Researcher: An arginine on a target loop meets both acidic and aromatic side chains of our starting nanobody. The target is a T9SS type A sorting domain-containing protein from Hymenobacter saemangeumensis, possibly just one domain of it.

Target sequence: AQQARALAGRLQLYPNPATGADVTVALAGLQPQPPIAGQLLDGVGRVVQQLTLRVQGGEARSLLPLQGLPAGVYTLRLLPAEGPVTKRLVRQ

Starting nanobody: QVQLVESGGGSVQAGGSLRLSCAASGSTLSRYIMAWFRQAPGKGREGVAVIYSKADYADAVKGRFTISQDNAKNTLYLQMNSLKPEDTAMYYCAAAQNGVFLGDTIYPEDFSYWGQGTQVTVSS

Predicted structure:
Amino acid sequence: AQQARALAGRLQLYPNPATGADVTVALAGLQPQPPIAGQLLDGVGRVVQQLTLRVQGGEARSLLPLQGLPAGVYTLRLLPAEGPVTKRLVRQ
Amino acid sequence: QVQLVESGGGSVQAGGSLRLSCAASGSTLSRYIMAWFRQAPGKGREGVAVIYSKADYADAVKGRFTISQDNAKNTLYLQMNSLKPEDTAMYYCAAAQNGVFLGDTIYPEDFSYWGQGTQVTVSS
């Protein structure tokens, strides 16, 4: 619980609000592990994108393209070995 | 889903220039993170350039190569200037929907769709 909470504080999405074609997803403080599974959920909880993030040097940092997604509030959910983390993304 | 076809390769003397094209069909390039890779004989595929919100490049080609795309023509480009014999390789266009690592290395394993390649040969 404390490990998962500390990891949640290290998940960043920028820019947020997103006004362009993509955002950067950055998650730090990771142990070496296989690529992390992730999902982007819309405001009603529907999975609208699946992604896999490579871990290198204790970090997963990746592009999240937003092409074709309407304006709204989304939730990014990642499943690192340290436990699930989420962050809200606002697309304008 | 997306199909990629490279063109524009050929032979050129050192110091010369070439422009590679990658025509996409079946989907639009703006849905993807696009990259160029190259593979010299006996070596693995190495990342050359990637384009997302901004372009990024391998150190060996910075200042000489420019990645760009024309969404109206659904085509990705690689302008290669000041070519060196070390740039001799098969060049590949690649696409990923997401999950491309943003760091010092452009990993081929992060890309799902590939063209067949176009040969670039740079003679001394």

How do they fit together?

Modeller: All structures and outcomes here are computed predictions, with nothing measured in a lab. Numbering is sequential along each chain, not an antibody scheme. That arginine is the target's R54. The binder's CDR3 reaches it and runs along the target's R61–L63 strand, while CDR1 and CDR2 approach the target's L63, P65 and D22. Each round tests a binder replacement against the parent, the best design so far.

Researcher: What does Y107A do in CDR3?

Modeller: Predicted binding is reduced. The tyrosine lies against the target's R54, and with alanine there is no reliable pose. Losing the ring may cost support in this particular parent, which stays.

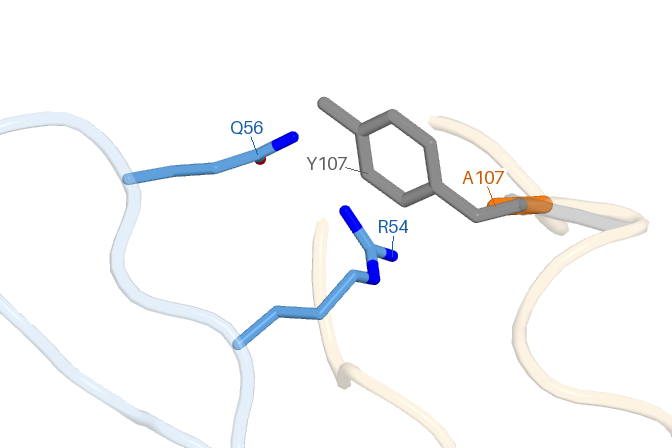
Y107A beside target R54 and Q56, with the old side chain gray, the new one orange and target residues blue. Only one of the repeated predictions is pictured each time, with dashes for its possible hydrogen bonds; the text goes by what most predictions agree on, which may be fewer bonds.

Researcher: And G99L, in the same loop?

Modeller: The modelled interaction gets much weaker. Glycine only grazes the target's T52, S62 and L63, and the leucine variant cannot be placed confidently. There may be no room for a side chain there.

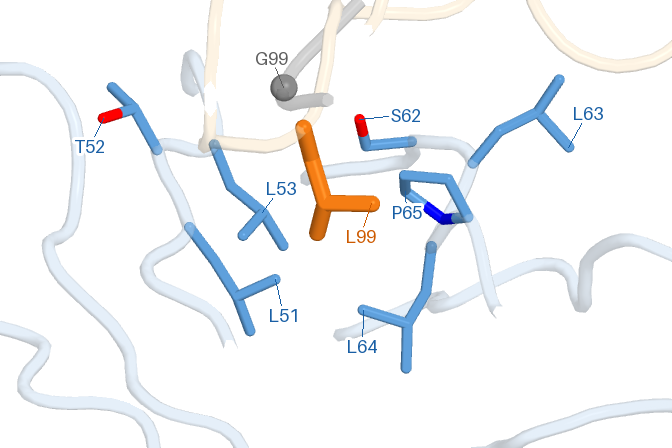
G99L with target residues including T52, S62 and L63.

Researcher: What about I33W in CDR1?

Modeller: It underperforms badly in silico. Isoleucine rests on the target's L63 and P65, a natural hydrophobic match. Tryptophan leaves the pose uncertain, perhaps because its ring is too bulky.

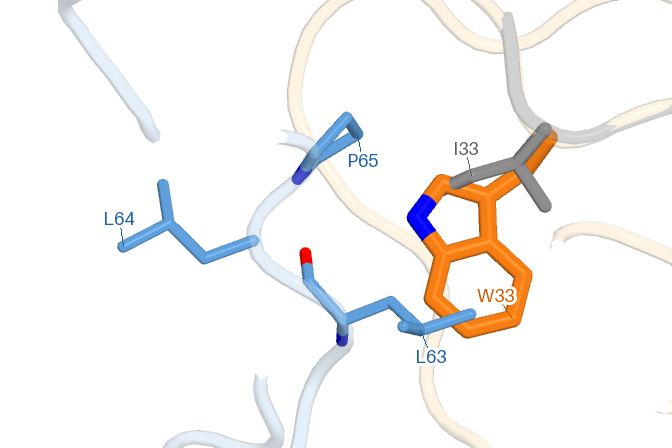
I33W laid onto the parent's pose, near target L63, L64 and P65.

Researcher: How does D110W fare in CDR3?

Modeller: Predicted binding is far weaker, with no dependable pose. Aspartate forms a salt bridge with the target's R54, which neutral tryptophan cannot replace.

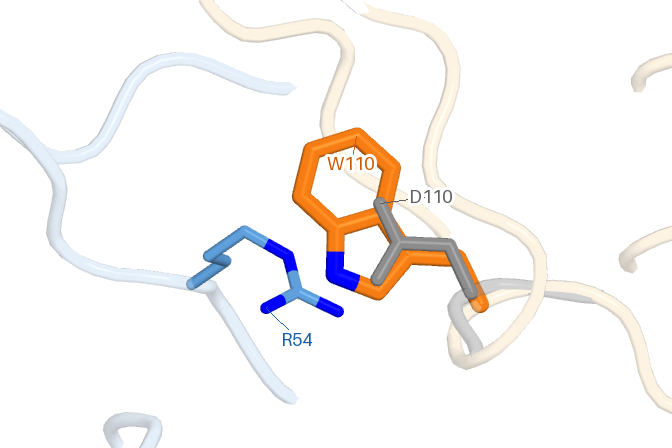
D110W laid onto the parent's pose, beside target R54.

Researcher: Suppose CDR3 takes L102R?

Modeller: That variant is predicted to bind much more weakly. Leucine lies across the target's R61, S62 and L63, with a backbone hydrogen bond to R61. Arginine yields no settled arrangement, and a positive charge near R61 is a plausible cause.

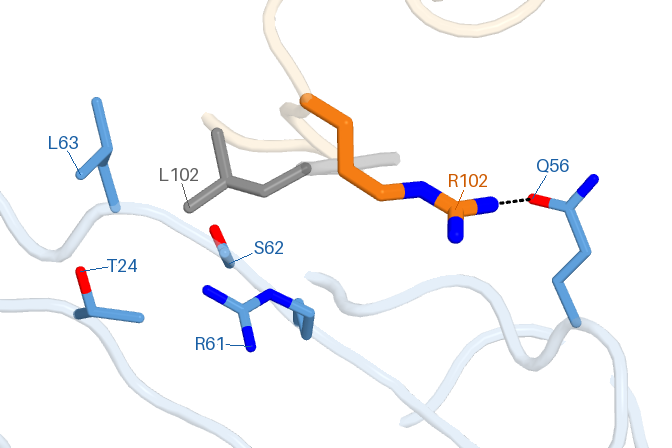
L102R with target T24, Q56 and R61–L63.

Researcher: And V100A, nearby?

Modeller: Predicted binding is sharply reduced, and the pose becomes unreliable. Valine's backbone hydrogen-bonds to the target's S62 and L63. Alanine could do likewise, but branched valine favors an extended backbone and may hold the loop in shape.

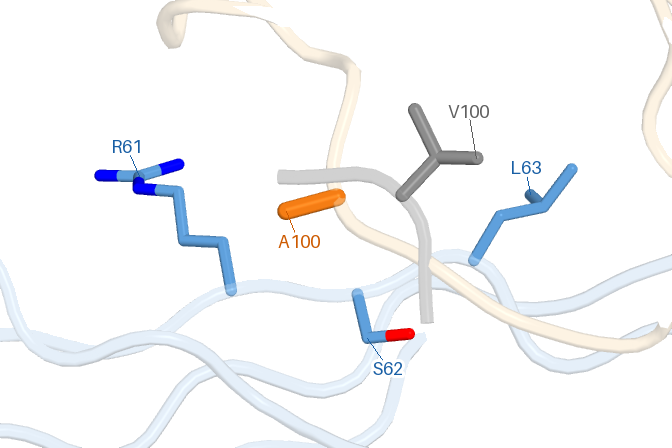
V100A beside target R61, S62 and L63.

Researcher: What happens with Y52F in CDR2?

Modeller: The modelled interaction gets weaker. Tyrosine sits against the target's L63, and phenylalanine keeps the ring yet gives no trustworthy pose. The hydroxyl seems to matter, though this parent's contacts don't show why. The starting design remains the parent.

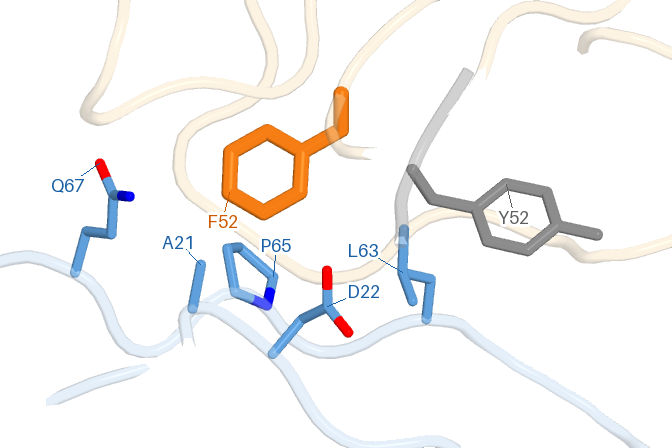
Y52F among target A21, D22, L63, P65 and Q67.

Researcher: Back in CDR3, what does F101S do?

Modeller: Predicted binding is improved. Phenylalanine leans on the target's R54 and Q56, whereas serine hydrogen-bonds to R54 and the backbone of the target's T52. The binder's N98 gives up its hydrogen bonds to target Q49 and Q50 and its contact with L51, resting against Q50 instead, while binder G99 pairs backbones with Q50. A small polar residue apparently lets the loop settle better. F101S is carried forward.

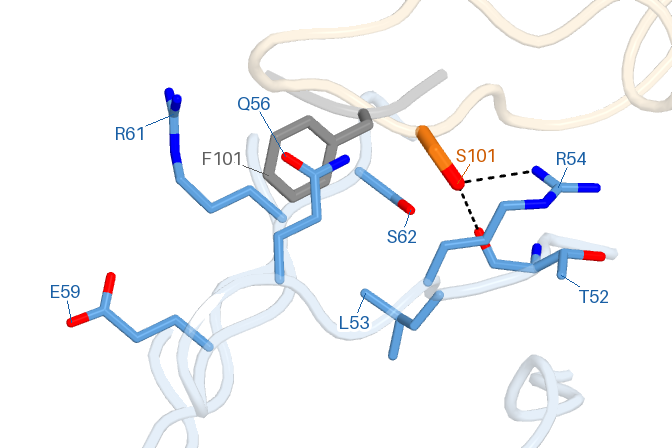
F101S with target residues including T52, R54 and Q56.

Researcher: And R31T in CDR1?

Modeller: It outperforms the parent in silico. Arginine only brushes the target's Q67, and threonine makes no lasting contact. The binder's S101 even loses its hydrogen bond to target R54, so the contacts don't explain the gain. R31T joins the parent.

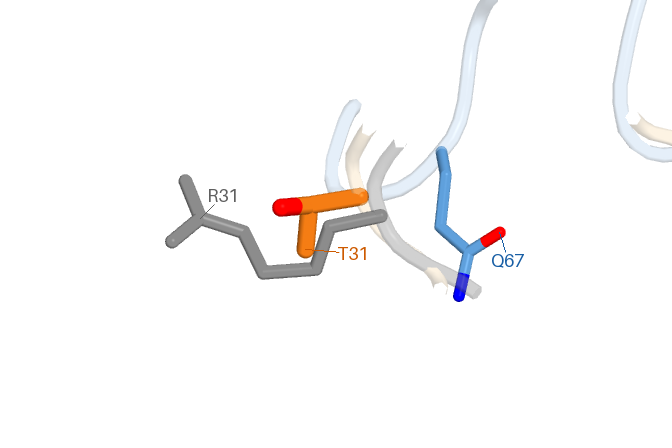
R31T near target Q67.

Researcher: How about Y52D?

Modeller: Predicted binding is much weaker. In this parent, the tyrosine covers the target's A21, D22, L63 and P65. Aspartate keeps only D22 and L63 and brings like charges together at D22, which probably adds repulsion to the lost coverage. Binder S101 trades close contact with target R54 for a hydrogen bond, without rescuing the design.

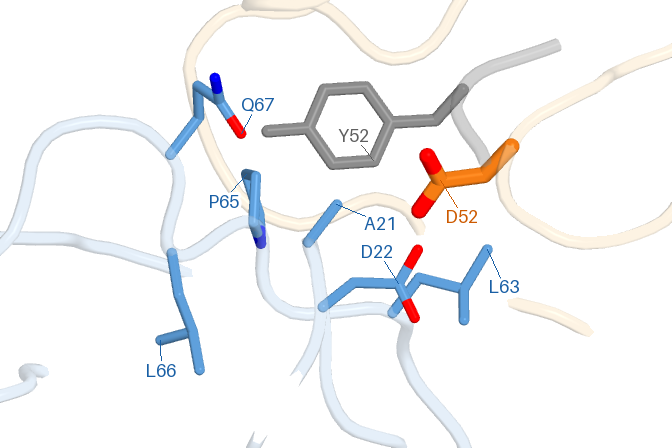
Y52D with target residues including A21, D22, L63 and P65.

Researcher: What does V100Q give?

Modeller: The modelled interaction gets far weaker, and no convincing pose emerges. Valine pairs backbones with the target's L63. Like alanine, glutamine lacks valine's branch next to the backbone, so shape may again be the issue.

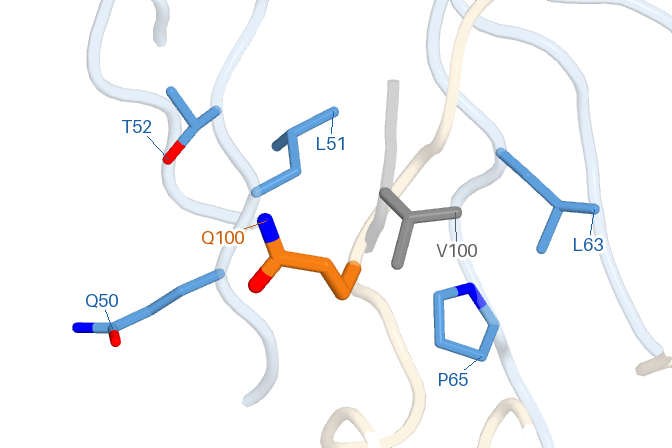
V100Q laid onto the parent's pose, with target Q50–T52, L63 and P65.

Researcher: And S53Y in CDR2?

Modeller: Predicted binding is essentially unchanged. Serine hydrogen-bonds to the target's D22, while tyrosine instead touches its A21 and hydrogen-bonds to its Q67. The exchange looks roughly even, and the parent keeps serine.

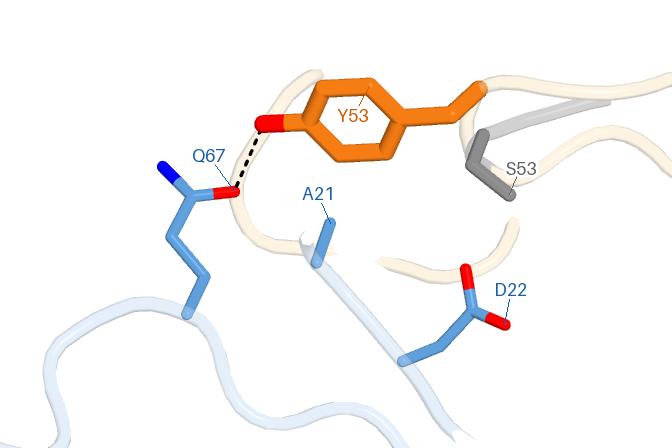
S53Y beside target A21, D22 and Q67.

Researcher: What does D110W do in this parent?

Modeller: It is again predicted to bind far more weakly. Aspartate's salt bridge to the target's R54 gives way to an uncertain pose. In both parents, losing the charge or adding the bulk could be responsible.

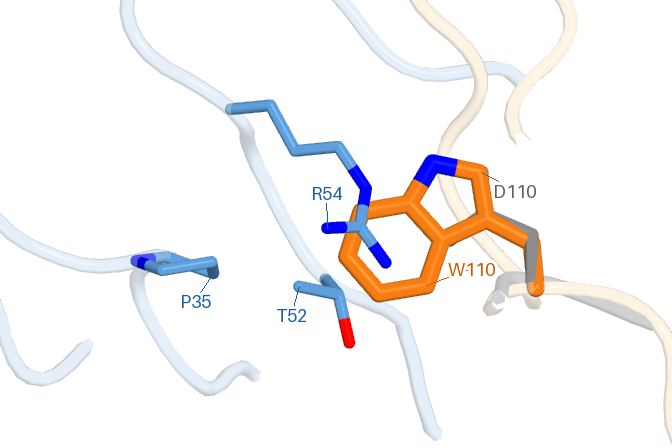
D110W laid onto the parent's pose, with target P35, T52 and R54.

Researcher: And Y107A in this parent?

Modeller: Predicted binding is greatly improved. Tyrosine lies against the target's R54 and hydrogen-bonds to its Q56, and alanine keeps just the R54 contact. Meanwhile binder S101 regains its hydrogen bond to R54, binder T105 settles against R54, and binder D56 forms a salt bridge with target R61. Removing the ring may allow a closer fit once F101S and R31T are present, though the first round's opposite result doesn't reveal which of them matters. Y107A is kept.

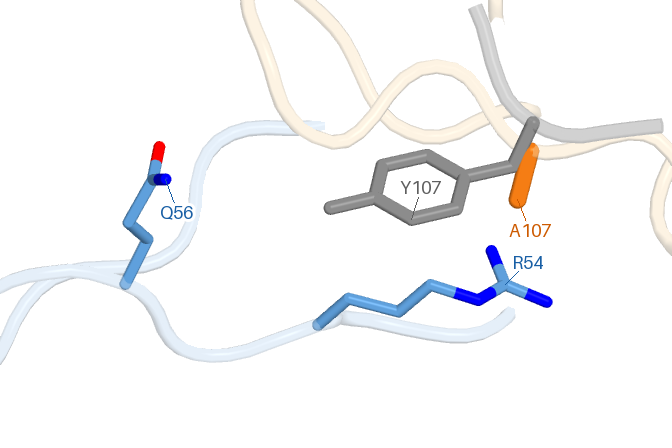
Y107A beside target R54 and Q56.

Researcher: What about L102K?

Modeller: It underperforms heavily in silico. Lysine retains leucine's backbone bond to the target's R61 and its contacts with S62 and L63, and adds a hydrogen bond to target T24. But its charge sits near R61, and the binder loses the D56 bridge to R61 and the T105 contact with R54. As with arginine, repulsion is a likely explanation.

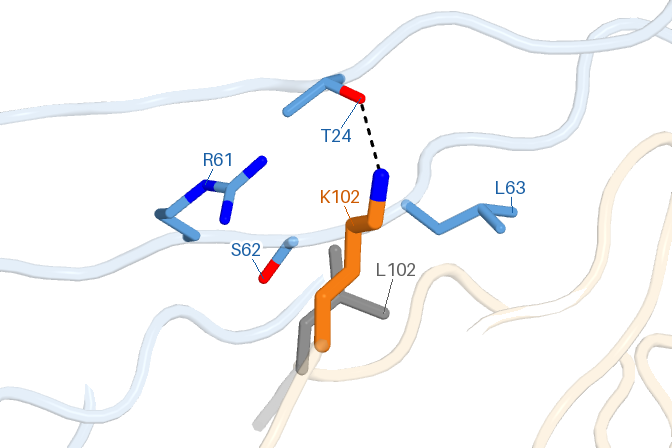
L102K with target T24, R61, S62 and L63.

Researcher: And T105Q in CDR3?

Modeller: Predicted binding stays about the same. Both side chains rest against the target's R54 and Q56, and glutamine adds a hydrogen bond to Q56. That bond may merely replace one to water. Threonine stays.

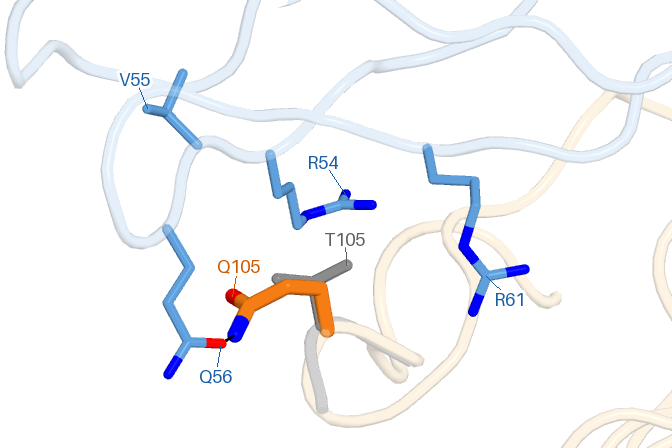
T105Q with target R54, V55, Q56 and R61.

Researcher: What does S101F do?

Modeller: Predicted binding is greatly reduced, with no secure pose. Phenylalanine cannot make serine's side-chain hydrogen bonds to the target's T52 backbone and R54. This agrees with the earlier preference for serine.

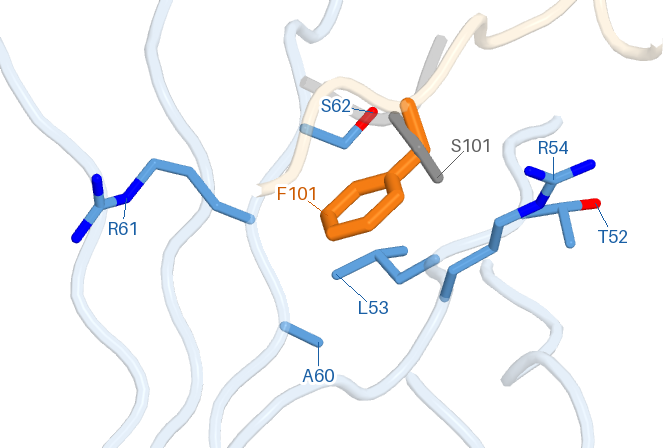
S101F with target residues including T52, R54 and R61.

Researcher: Which design comes out best overall?

Modeller: The one carrying R31T, F101S and Y107A. It has a confidently modelled interface and is predicted to bind much more tightly than the start.

Its sequence: QVQLVESGGGSVQAGGSLRLSCAASGSTLSTYIMAWFRQAPGKGREGVAVIYSKADYADAVKGRFTISQDNAKNTLYLQMNSLKPEDTAMYYCAAAQNGVSLGDTIAPEDFSYWGQGTQVTVSS

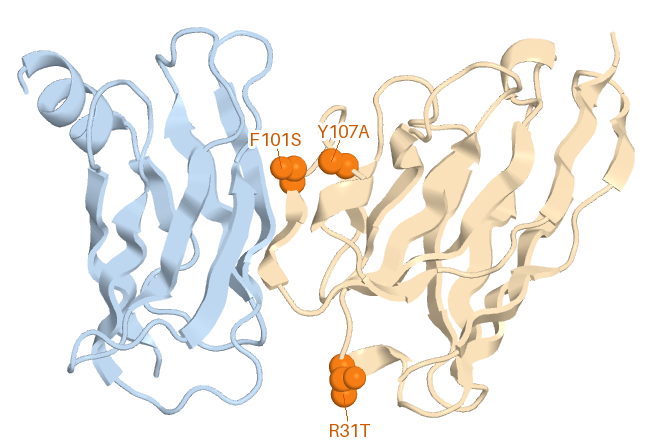
The whole final complex, with the target pale blue, the binder pale orange and side chains that differ from the start as orange spheres.

Researcher: So what does this target want from a binder?

Modeller: The predictions favor a CDR3 that pairs backbones with the target's Q50, R61 and L63, using tiny G99, branched V100 and hydrophobic L102. Around the target's R54, they favor the binder's acidic D110 and small polar S101, plus small A107 once S101 and T31 are in place. The binder's acidic D56 complements target R61, though it is never varied.

The target's L63 and P65 suit the binder's aliphatic I33 and aromatic Y52, whose hydroxyl can bond to target Q67 in the best design. Binder positions 53 and 105 tolerate the alternatives tried, and threonine is preferred to arginine at 31 for unclear reasons.

On the binder, the predictions argue against positive charge at 102, aspartate or phenylalanine at 52, alanine or glutamine at 100, and added bulk at 33, 99, 101 or 110.